Mutating a minibinder against a bacterial amidohydrolase-related protein

The target is an amidohydrolase-related domain-containing protein from bacteria.

Target sequence: MIEFDMPGTIHASSTFNPAHHVTASHYIAQHHSAGVEILGSRVFQDFPNLKIIISHGGGAIPYQWSRHRGSHVMLGLELFEDAARRVYRDMAIYDQESMEMLIKRVSVDNVLFATEMFGAVNAIDPQTGRSFEDVRSLFDAIDWLSDEDRQKIYEGNARKVYGGRLPSAS

Starting binder sequence: PSRDNMQVMIILFSNLTARAEGGHFSDDDYDAVLSRARAASDDELMDRRRDVKSELREYAEEDPRYGGIYDFIIQNFAN

Structure prediction before any mutation:
């Protein structure tokens, strides 16, 4: 398991609209939008060693996959699926079916177990009795991943993204 | 942060600023920002990084459209 040190606060992700829950609406939509912007940009061509993480699975990108594929064709951009495999996604998405969809869309090679261990969903799920943030139990329940794939997601991919800055996992 | 990360941060912030002001961020705009960032010294990039972080924080405090984008940019390019 990879522990990620958060250098700042989440305060900058807040909304001025008190009718919206910050972490469930505007924050996720902005990660989605930032992801789409960078996947359509030239930065990976001009910076070939660039490593990018789109937090929270990249928002709704895995769910709206074909819409984004169509947009890249319409705009004459790199095929979306190729662009999408230039970035990494974390699995702070709190749902097993969503984790499975993410992995199938982008490949086990582009997913990190978690880069943020503390989020704004600090509650117990009344259906399971477990914390919504117990992402490990949800991930461990995915039964079609090999031991090698689990090692990539738990550790190997983070070593590719952070390199020598990553503390030893063991 | 690496020179590449600071340079990408500057490019992404310039794109964000142009769009927020109702403008466009053309290929020529991209090329100009990239060229200037490539020519900048480490000290100039660090100064610009500090300014961009401060401006993004102000945007995020005033307008919810920038909160997640602030975190995305800071997480990937400024720490």
């Amino acid at each position: 398991m990879i522990e990620f040190d958060m250098p700042g606060t989440i305060h900058a992700s807040s909304t001025f609209n008190p009718a919206h829950h910050v972490t469930a609406s505007h924050y996720i939509a902005q990660h989605h939008s930032a992801g789409v912007e960078i996947l359509g940009s030239r930065v990976f061509q001009d910076f070939p060693n660039l490593k990018i993480i789109i937090s929270h699975g990249g928002g709704a990108i895995p769910y709206q996959w074909s819409r984004h594929r169509g947009s890249h064709v319409m705009l004459g951009l790199e095929l979306f699926e190729d662009a999408a495999r230039r970035v990494y996604r974390d699995m702070a998405i709190y749902d097993q079916e969503s984790m499975e969809m993410l992995i199938k869309r982008v490949s086990v090679d582009n997913v990190l177990f978690a880069t943020e261990m503390f989020g704004a969903v600090n509650a117990i799920d009344p259906q399971t009795g477990r914390s919504f943030e117990d992402v490990r139990s949800l991930f461990d329940a995915i039964d079609w991943l090999s031991d090698e794939d689990r090692q990539k997601i738990y550790e190997g991919n983070a070593r590719k993204v952070y390199g020598g800055r990553l503390p030893s996992a063991s | 942060p690496s020179r590449d990360n600071m340079q990408v941060m500057i490019i992404l912030f310039s794109n964000l600023t142009a769009r927020a002001e109702g403008g466009h961020f053309s290929d020529d705009d991209y090329d100009a920002v990239l060229s200037r960032a490539r020519a900048a010294s480490d000290d100039e990039l660090m100064d610009r990084r500090r300014d961009v972080k401060s401006e993004l924080r102000e945007y995020a405090e005033e307008d919810p459209r920038y909160g997640g984008i602030y975190d995305f940019i800071i997480q990937n390019f400024a720490n």

Every structure and binding verdict here comes from computation, not experiment.

Would mutating the binder's glutamate 61 to aspartate and asparagine 79 to aspartate compromise its hold on the target? Unlikely; the predicted hold stays about the same, and the starting design remains the current lead. Position 61, in helix 3, and position 79, at the chain's end, make no steady target contact before or after, which may explain their tolerance.

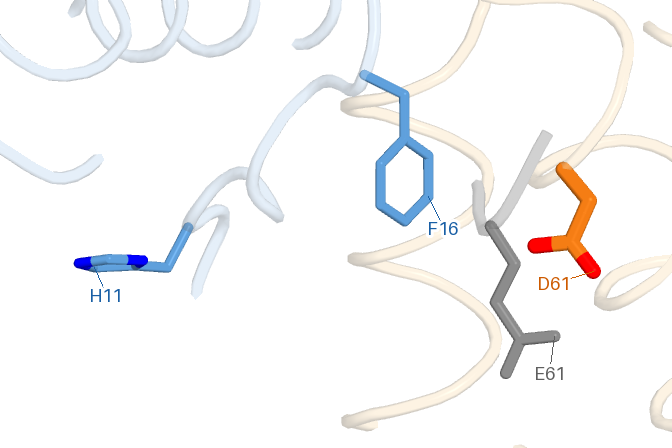
Glutamate 61 to aspartate, with the old side chain gray, the new one orange, and target residues His11 and Phe16 blue. Each close-up shows one of several predicted models, with close polar atoms joined by dashes; a bond that most other predictions lack is treated as absent in the text.

After asparagine 5 to phenylalanine and tyrosine 30 to valine, does the binder bind more or less avidly? Far less avidly, the prediction says. In the current lead, Asn5 only grazes target Leu50, whereas Tyr30, in helix 2, rests against target Arg42 and Asp46 and hydrogen-bonds to the latter. The mutant cannot be placed reliably on the target. Valine lacks tyrosine's reach and hydroxyl, making it the likelier culprit, though the mutations are not tested separately.

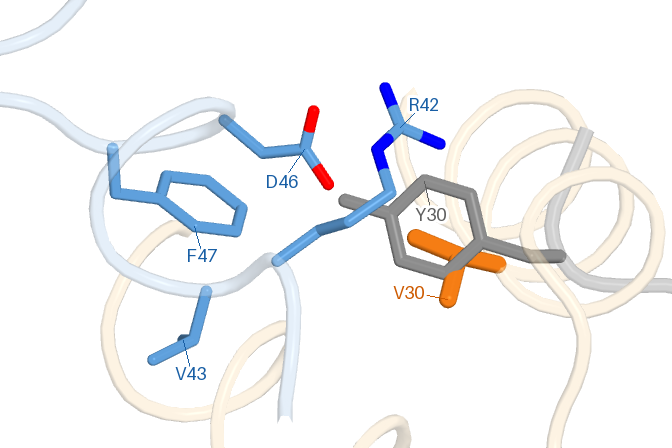
Tyrosine 30 to valine, with target Arg42, Val43, Asp46 and Phe47.

How do isoleucine 11 to leucine and asparagine 76 to glutamate rate as modifications to predicted binding? Neutral, most likely, and neither is kept. Leucine, similar in size and greasiness, maintains helix 1's contact with target Phe47. In helix 4, Glu76 gives up asparagine's packing against target Ile52 and its hydrogen bond to the backbone of target Ile53. The binder shifts and also loses hydrogen bonds to target Tyr27 and Ser55. The contacts do not explain why this costs so little.

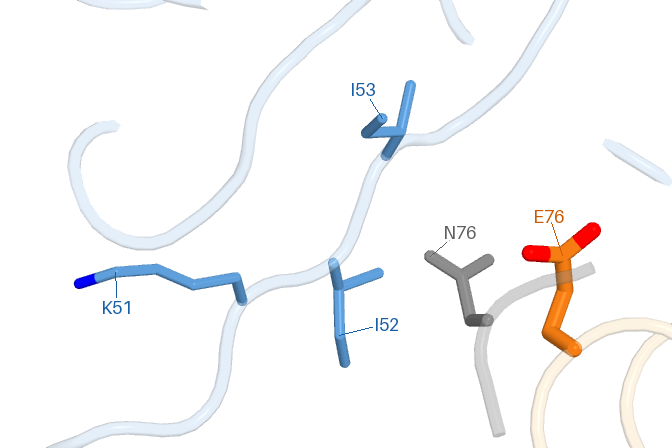
Asparagine 76 to glutamate, with target Lys51, Ile52 and Ile53.

Does the mutant with valine 8 to isoleucine and aspartate 71 to serine lose affinity? No, computed affinity is preserved, and the current lead stands. The binder's Ile8 covers target Phe47 and Leu50 as valine does. Its Ser71 hydrogen-bonds to target Ser13, replacing aspartate's bond to target Tyr27. As the binder moves, its Asp27 gains a salt bridge to target Arg42 while other contacts lapse, so gains and losses may cancel.

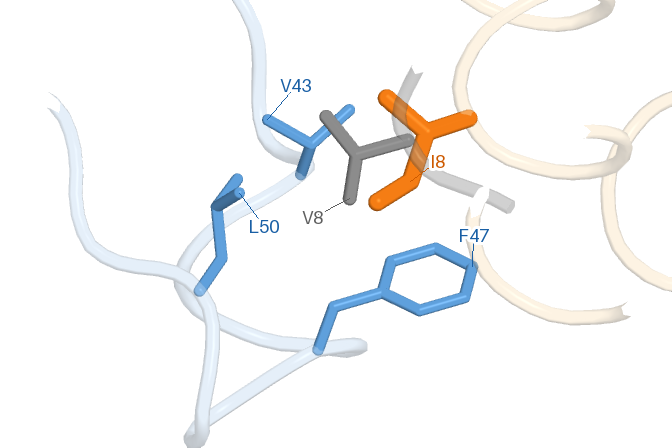
Valine 8 to isoleucine, with target Val43, Phe47 and Leu50.

Would serine 14 to asparagine and glutamine 75 to methionine compromise the binder's hold? Unlikely; the hold is predicted to tighten, and this mutant becomes the current lead. Binder position 14 has no lasting contact either way. In helix 4, Met75 exchanges glutamine's hydrogen bond to target Ser55 for packing against target Ile53, a strand residue that plausibly suits a flexible, nonpolar partner. The binder also resettles, bringing its Leu16 against target Ala34 and Glu37, so the gain may have several sources.

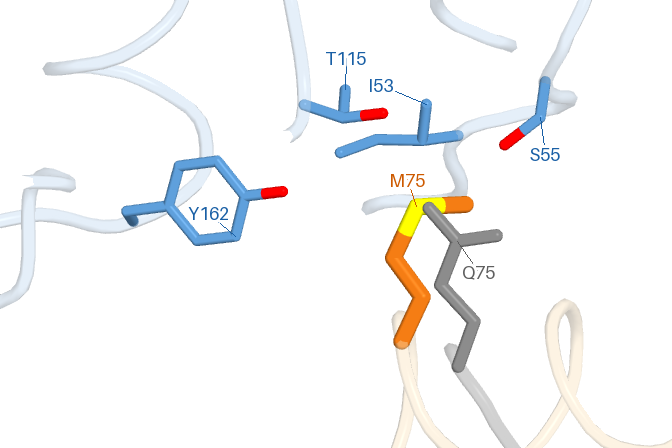
Glutamine 75 to methionine, with target Ile53, Ser55, Thr115 and Tyr162.

After glycine 68 to alanine, does the binder bind more or less avidly? More avidly, as modelled, so Ala68 joins the current lead. Glycine at this helix 4 position offers only a backbone hydrogen bond to target Gln30. Alanine keeps that bond and nestles against Tyr27, Gln30 and His31 on a target helix. The added methyl group probably fills a small gap, and alanine also favors helices more than glycine does. In the accompanying shift, binder Leu12 moves from target Ile38 to Val43, and binder Leu16 takes over Ile38.

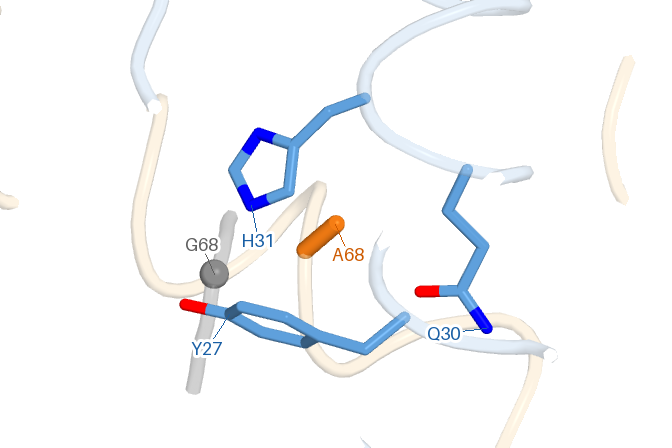
Glycine 68 to alanine, with target Tyr27, Gln30 and His31.

How does glutamate 62 to proline rate as a modification to binding? Very harmful, by prediction, and it is dropped. Neither residue holds a steady target contact, so the effect is probably indirect. Proline lacks the backbone amide hydrogen that helices rely on and may distort the end of helix 3. The binder sits differently, and its Leu12, Asn15 and Leu16 lose their packing against target Val43, Glu37 and Ala34, respectively, although other contacts form.

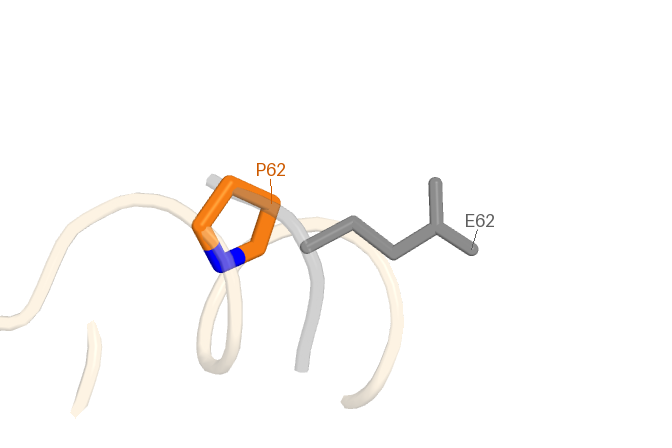
Glutamate 62 to proline, with the old binder laid onto the new pose and no target residue near enough to draw.

Does the mutant with leucine 16 to tyrosine and glycine 67 to isoleucine lose affinity? Yes, predicted affinity falls, and the pair is discarded. In helix 1, Leu16 lies against target Ala34, Glu37 and Ile38. Tyrosine adds a hydrogen bond to the Ala34 backbone but leaves Ile38, while binder Ile67 presses on target Tyr27, which glycine only skims. The extra bulk at either site may push the binder into a poorer fit.

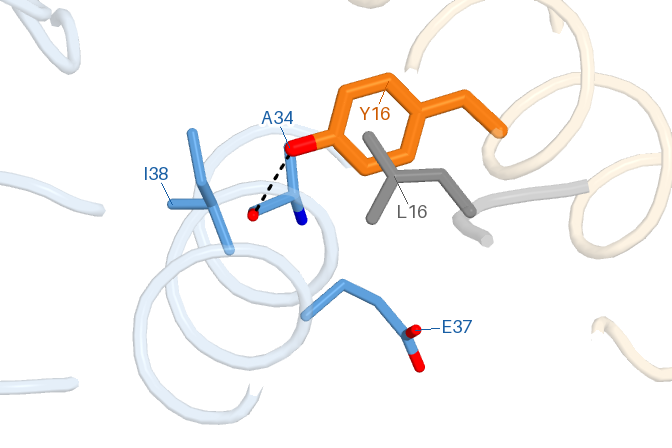
Leucine 16 to tyrosine, with target Ala34, Glu37 and Ile38.

Would arginine 19 to valine and glycine 23 to isoleucine compromise the binder's hold? Unlikely; the modelled hold tightens, and both pass into the current lead. In helix 1, Val19 still leans on target Glu37 but gives up arginine's salt bridge to it. Loop position 23 finds no steady partner before or after. The binder shifts, and the salt bridge appears dispensable, but the contacts do not account for the gain.

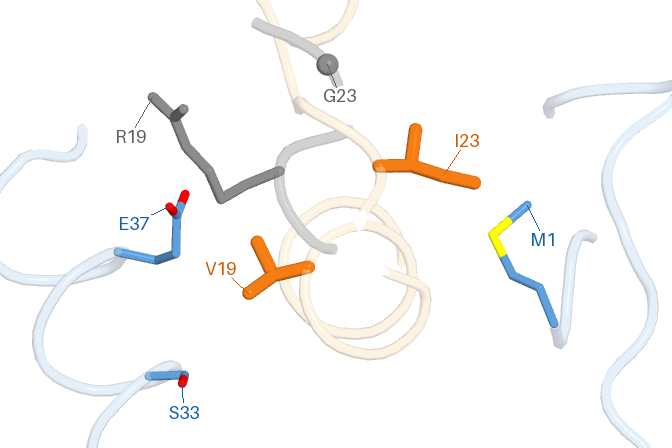
Arginine 19 to valine and glycine 23 to isoleucine, with target Met1, Ser33 and Glu37.

After asparagine 14 to glutamine and leucine 34 to histidine, does the binder bind more or less avidly? Much less avidly, in the prediction, so the current lead stays. Binder position 14 loses only faint contact with target Asp5 and Met6. In helix 2, Leu34 sits against target Phe47, whereas His34 meets target Arg42 and Asp46 and hydrogen-bonds to the latter. That polar contact may be poor compensation for leucine's hydrophobic cover of the aromatic ring.

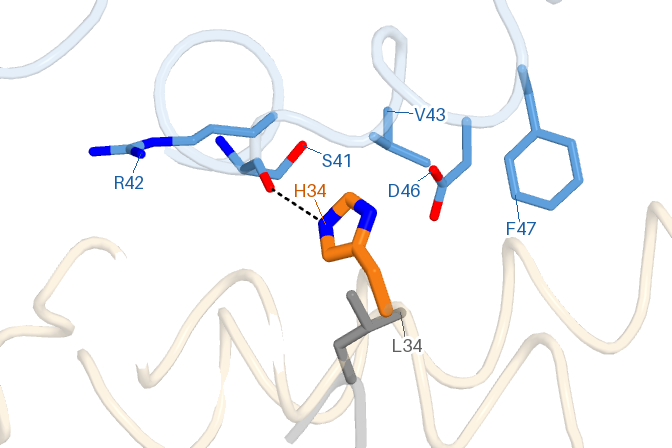
Leucine 34 to histidine, with target residues including Arg42, Asp46 and Phe47.

How do phenylalanine 13 to isoleucine and glutamate 21 to leucine rate as modifications to predicted binding? Harmful, most likely, and both are left behind. These helix 1 positions are marginal: Ile13 newly brushes target Met6, and Leu21 grazes target Ile10 and Ser14 instead of Ala12. The binder shifts, taking its Pro64 off target His26 and Tyr27 and its Arg65 off target Gln30. Those helix 4 losses may outweigh such light new contacts.

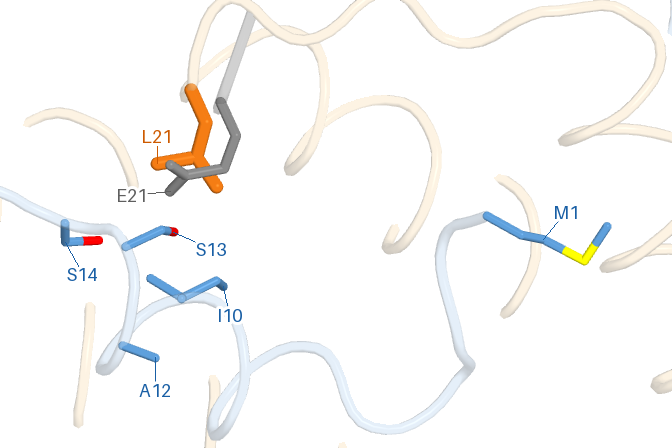
Glutamate 21 to leucine, with target residues including Ile10, Ala12 and Ser14.

Does the mutant with phenylalanine 13 to leucine and glutamate 55 to tryptophan lose affinity? No, expected affinity is about the same, and the current lead is unchanged. Binder position 13 remains without a steady partner, and Trp55, in helix 3, only just reaches target Met6, where glutamate has no lasting contact. A large hydrophobic ring presumably adds little unless it can be buried.

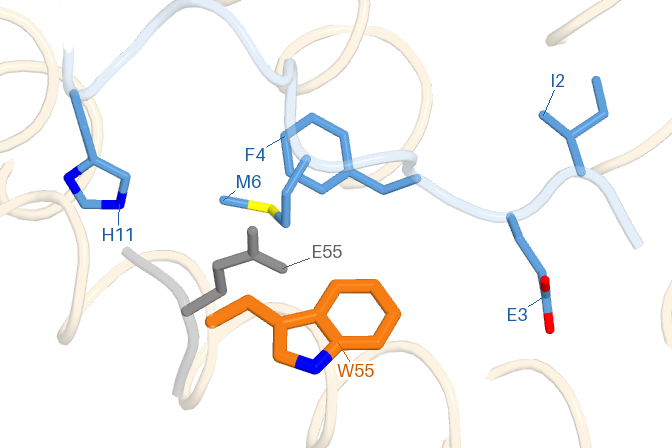
Glutamate 55 to tryptophan, with target residues including Phe4, Met6 and His11.

Would glutamine 7 to glutamate and tyrosine 30 to asparagine compromise the binder's hold? Yes, severely, according to the prediction, and the mutant is rejected. In the current lead, Gln7 lies against target Phe47, while Tyr30 spans target Arg42, Val43 and Asp46, hydrogen-bonding to Asp46 and the Val43 backbone. No trustworthy bound arrangement emerges for the mutant. Asparagine can form hydrogen bonds but, like valine, lacks the ring and its reach. This again points to Tyr30, although the new charge at binder position 7 may contribute.

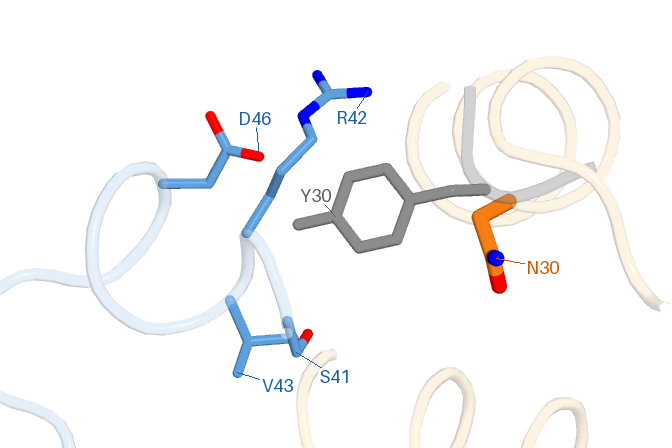
Tyrosine 30 to asparagine, with the mutant laid onto the earlier design's pose beside target Ser41, Arg42, Val43 and Asp46.

After isoleucine 23 to tyrosine and arginine 48 to lysine, does the binder bind more or less avidly? Apparently neither; computed binding looks unchanged, and the pair is not adopted. The loop's Tyr23 makes only glancing contact with target Gly8. In helix 3, Lys48 rests on target Phe4 as arginine does, probably because both offer a long chain with a positive tip.

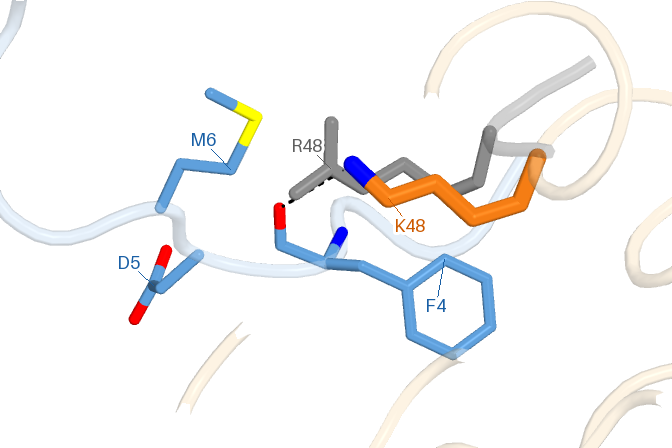
Arginine 48 to lysine, with target Phe4, Asp5 and Met6.

How do phenylalanine 13 to leucine and asparagine 15 to phenylalanine rate as modifications to binding? Harmful, as modelled, so the current lead holds. Binder Leu13 again has no steady contact and is tolerated in an earlier mutant, so suspicion falls on Phe15. Where asparagine only brushes target Glu37, the ring lies against target Glu37 and Ser41, polar partners that may suit it poorly. Despite some new contacts elsewhere, binder Tyr30 and Phe77 also lose their packing against target Val43 and Ile52, respectively.

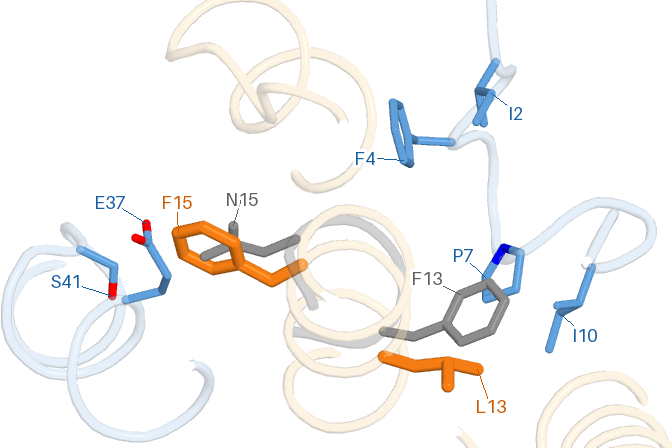
Asparagine 15 to phenylalanine and phenylalanine 13 to leucine, with target residues including Phe4, Ile10, Glu37 and Ser41.

Does the mutant with aspartate 31 to glutamine and tyrosine 59 to serine lose affinity? No, predicted affinity is preserved, though the current lead is not replaced. In helix 2, uncharged Gln31 gives up the salt bridge to target Arg42 and scarcely reaches it. In helix 3, Ser59 hydrogen-bonds to target His11, which tyrosine only skims, and binder Asn14, Ala18 and Phe25 gather on target Phe4. Either these gains compensate or the salt bridge is worth little.

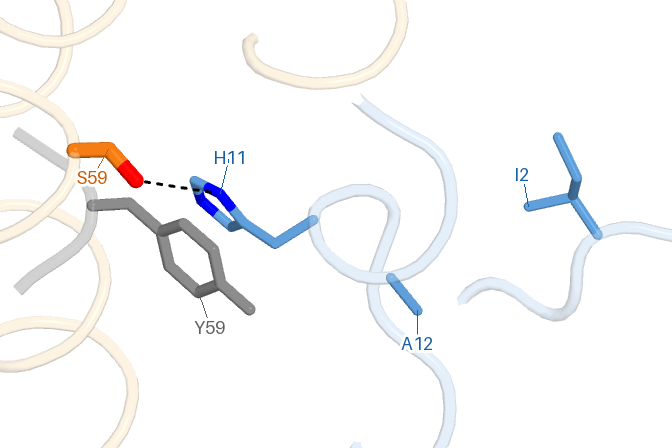
Tyrosine 59 to serine, with target Ile2, His11 and Ala12.

Would isoleucine 10 to valine and proline 64 to glycine compromise the binder's hold? Unlikely; the computed hold stays much the same, and neither is retained. Binder position 10 has no steady contact in either form. In helix 4, Pro64 fits against target Val22, His26 and Tyr27, whereas flexible Gly64 makes a backbone-to-backbone hydrogen bond with target His20. The binder shifts and picks up packing against target Ile10 and Phe16, which may offset the loss of the ring.

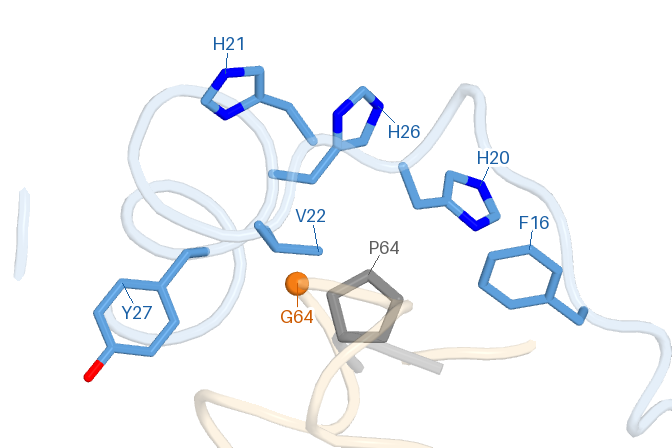
Proline 64 to glycine, with target residues including His20, Val22, His26 and Tyr27.

The best design overall carries serine 14 to asparagine, arginine 19 to valine, glycine 23 to isoleucine, glycine 68 to alanine and glutamine 75 to methionine. It is predicted to bind far better than the starting design, and its interface is modelled with confidence.

Final binder sequence: PSRDNMQVMIILFNNLTAVAEGIHFSDDDYDAVLSRARAASDDELMDRRRDVKSELREYAEEDPRYGAIYDFIIMNFAN

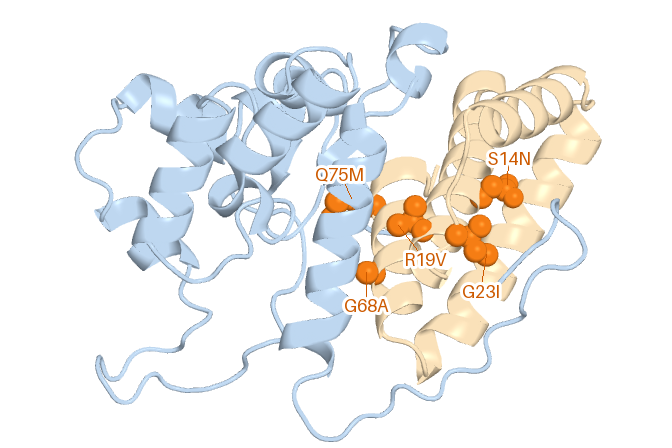
The final complex, with the target pale blue, the binder pale orange, and side chains that differ from the start as orange spheres.

Against this target, the predictions favor a binder that covers target Phe47 with aliphatic side chains: valine or isoleucine at binder position 8, isoleucine or leucine at 11, and leucine at 34. They favor tyrosine at 30, whose ring and hydroxyl can engage target Arg42, Val43 and Asp46, and leucine at 16 and valine at 19 facing target Ala34 and Glu37. In helix 4, they favor a small alanine at 68 against target Tyr27, Gln30 and His31, the only gain traced to a single mutation. Further along, the binder's hydrophobic Phe72, Met75 and Phe77 cover target Ile38, Ile52 and Ile53.

The predictions argue against proline at binder position 62 and, less certainly because the mutations come in pairs, against short side chains at 30, histidine at 34, aromatic rings at 15 or 16, bulk at 67, and isoleucine at 13 with leucine at 21. The salt bridges from binder positions 19 and 31 appear expendable, and a new hydrogen bond is no assurance of better predicted binding when it comes at the expense of hydrophobic packing.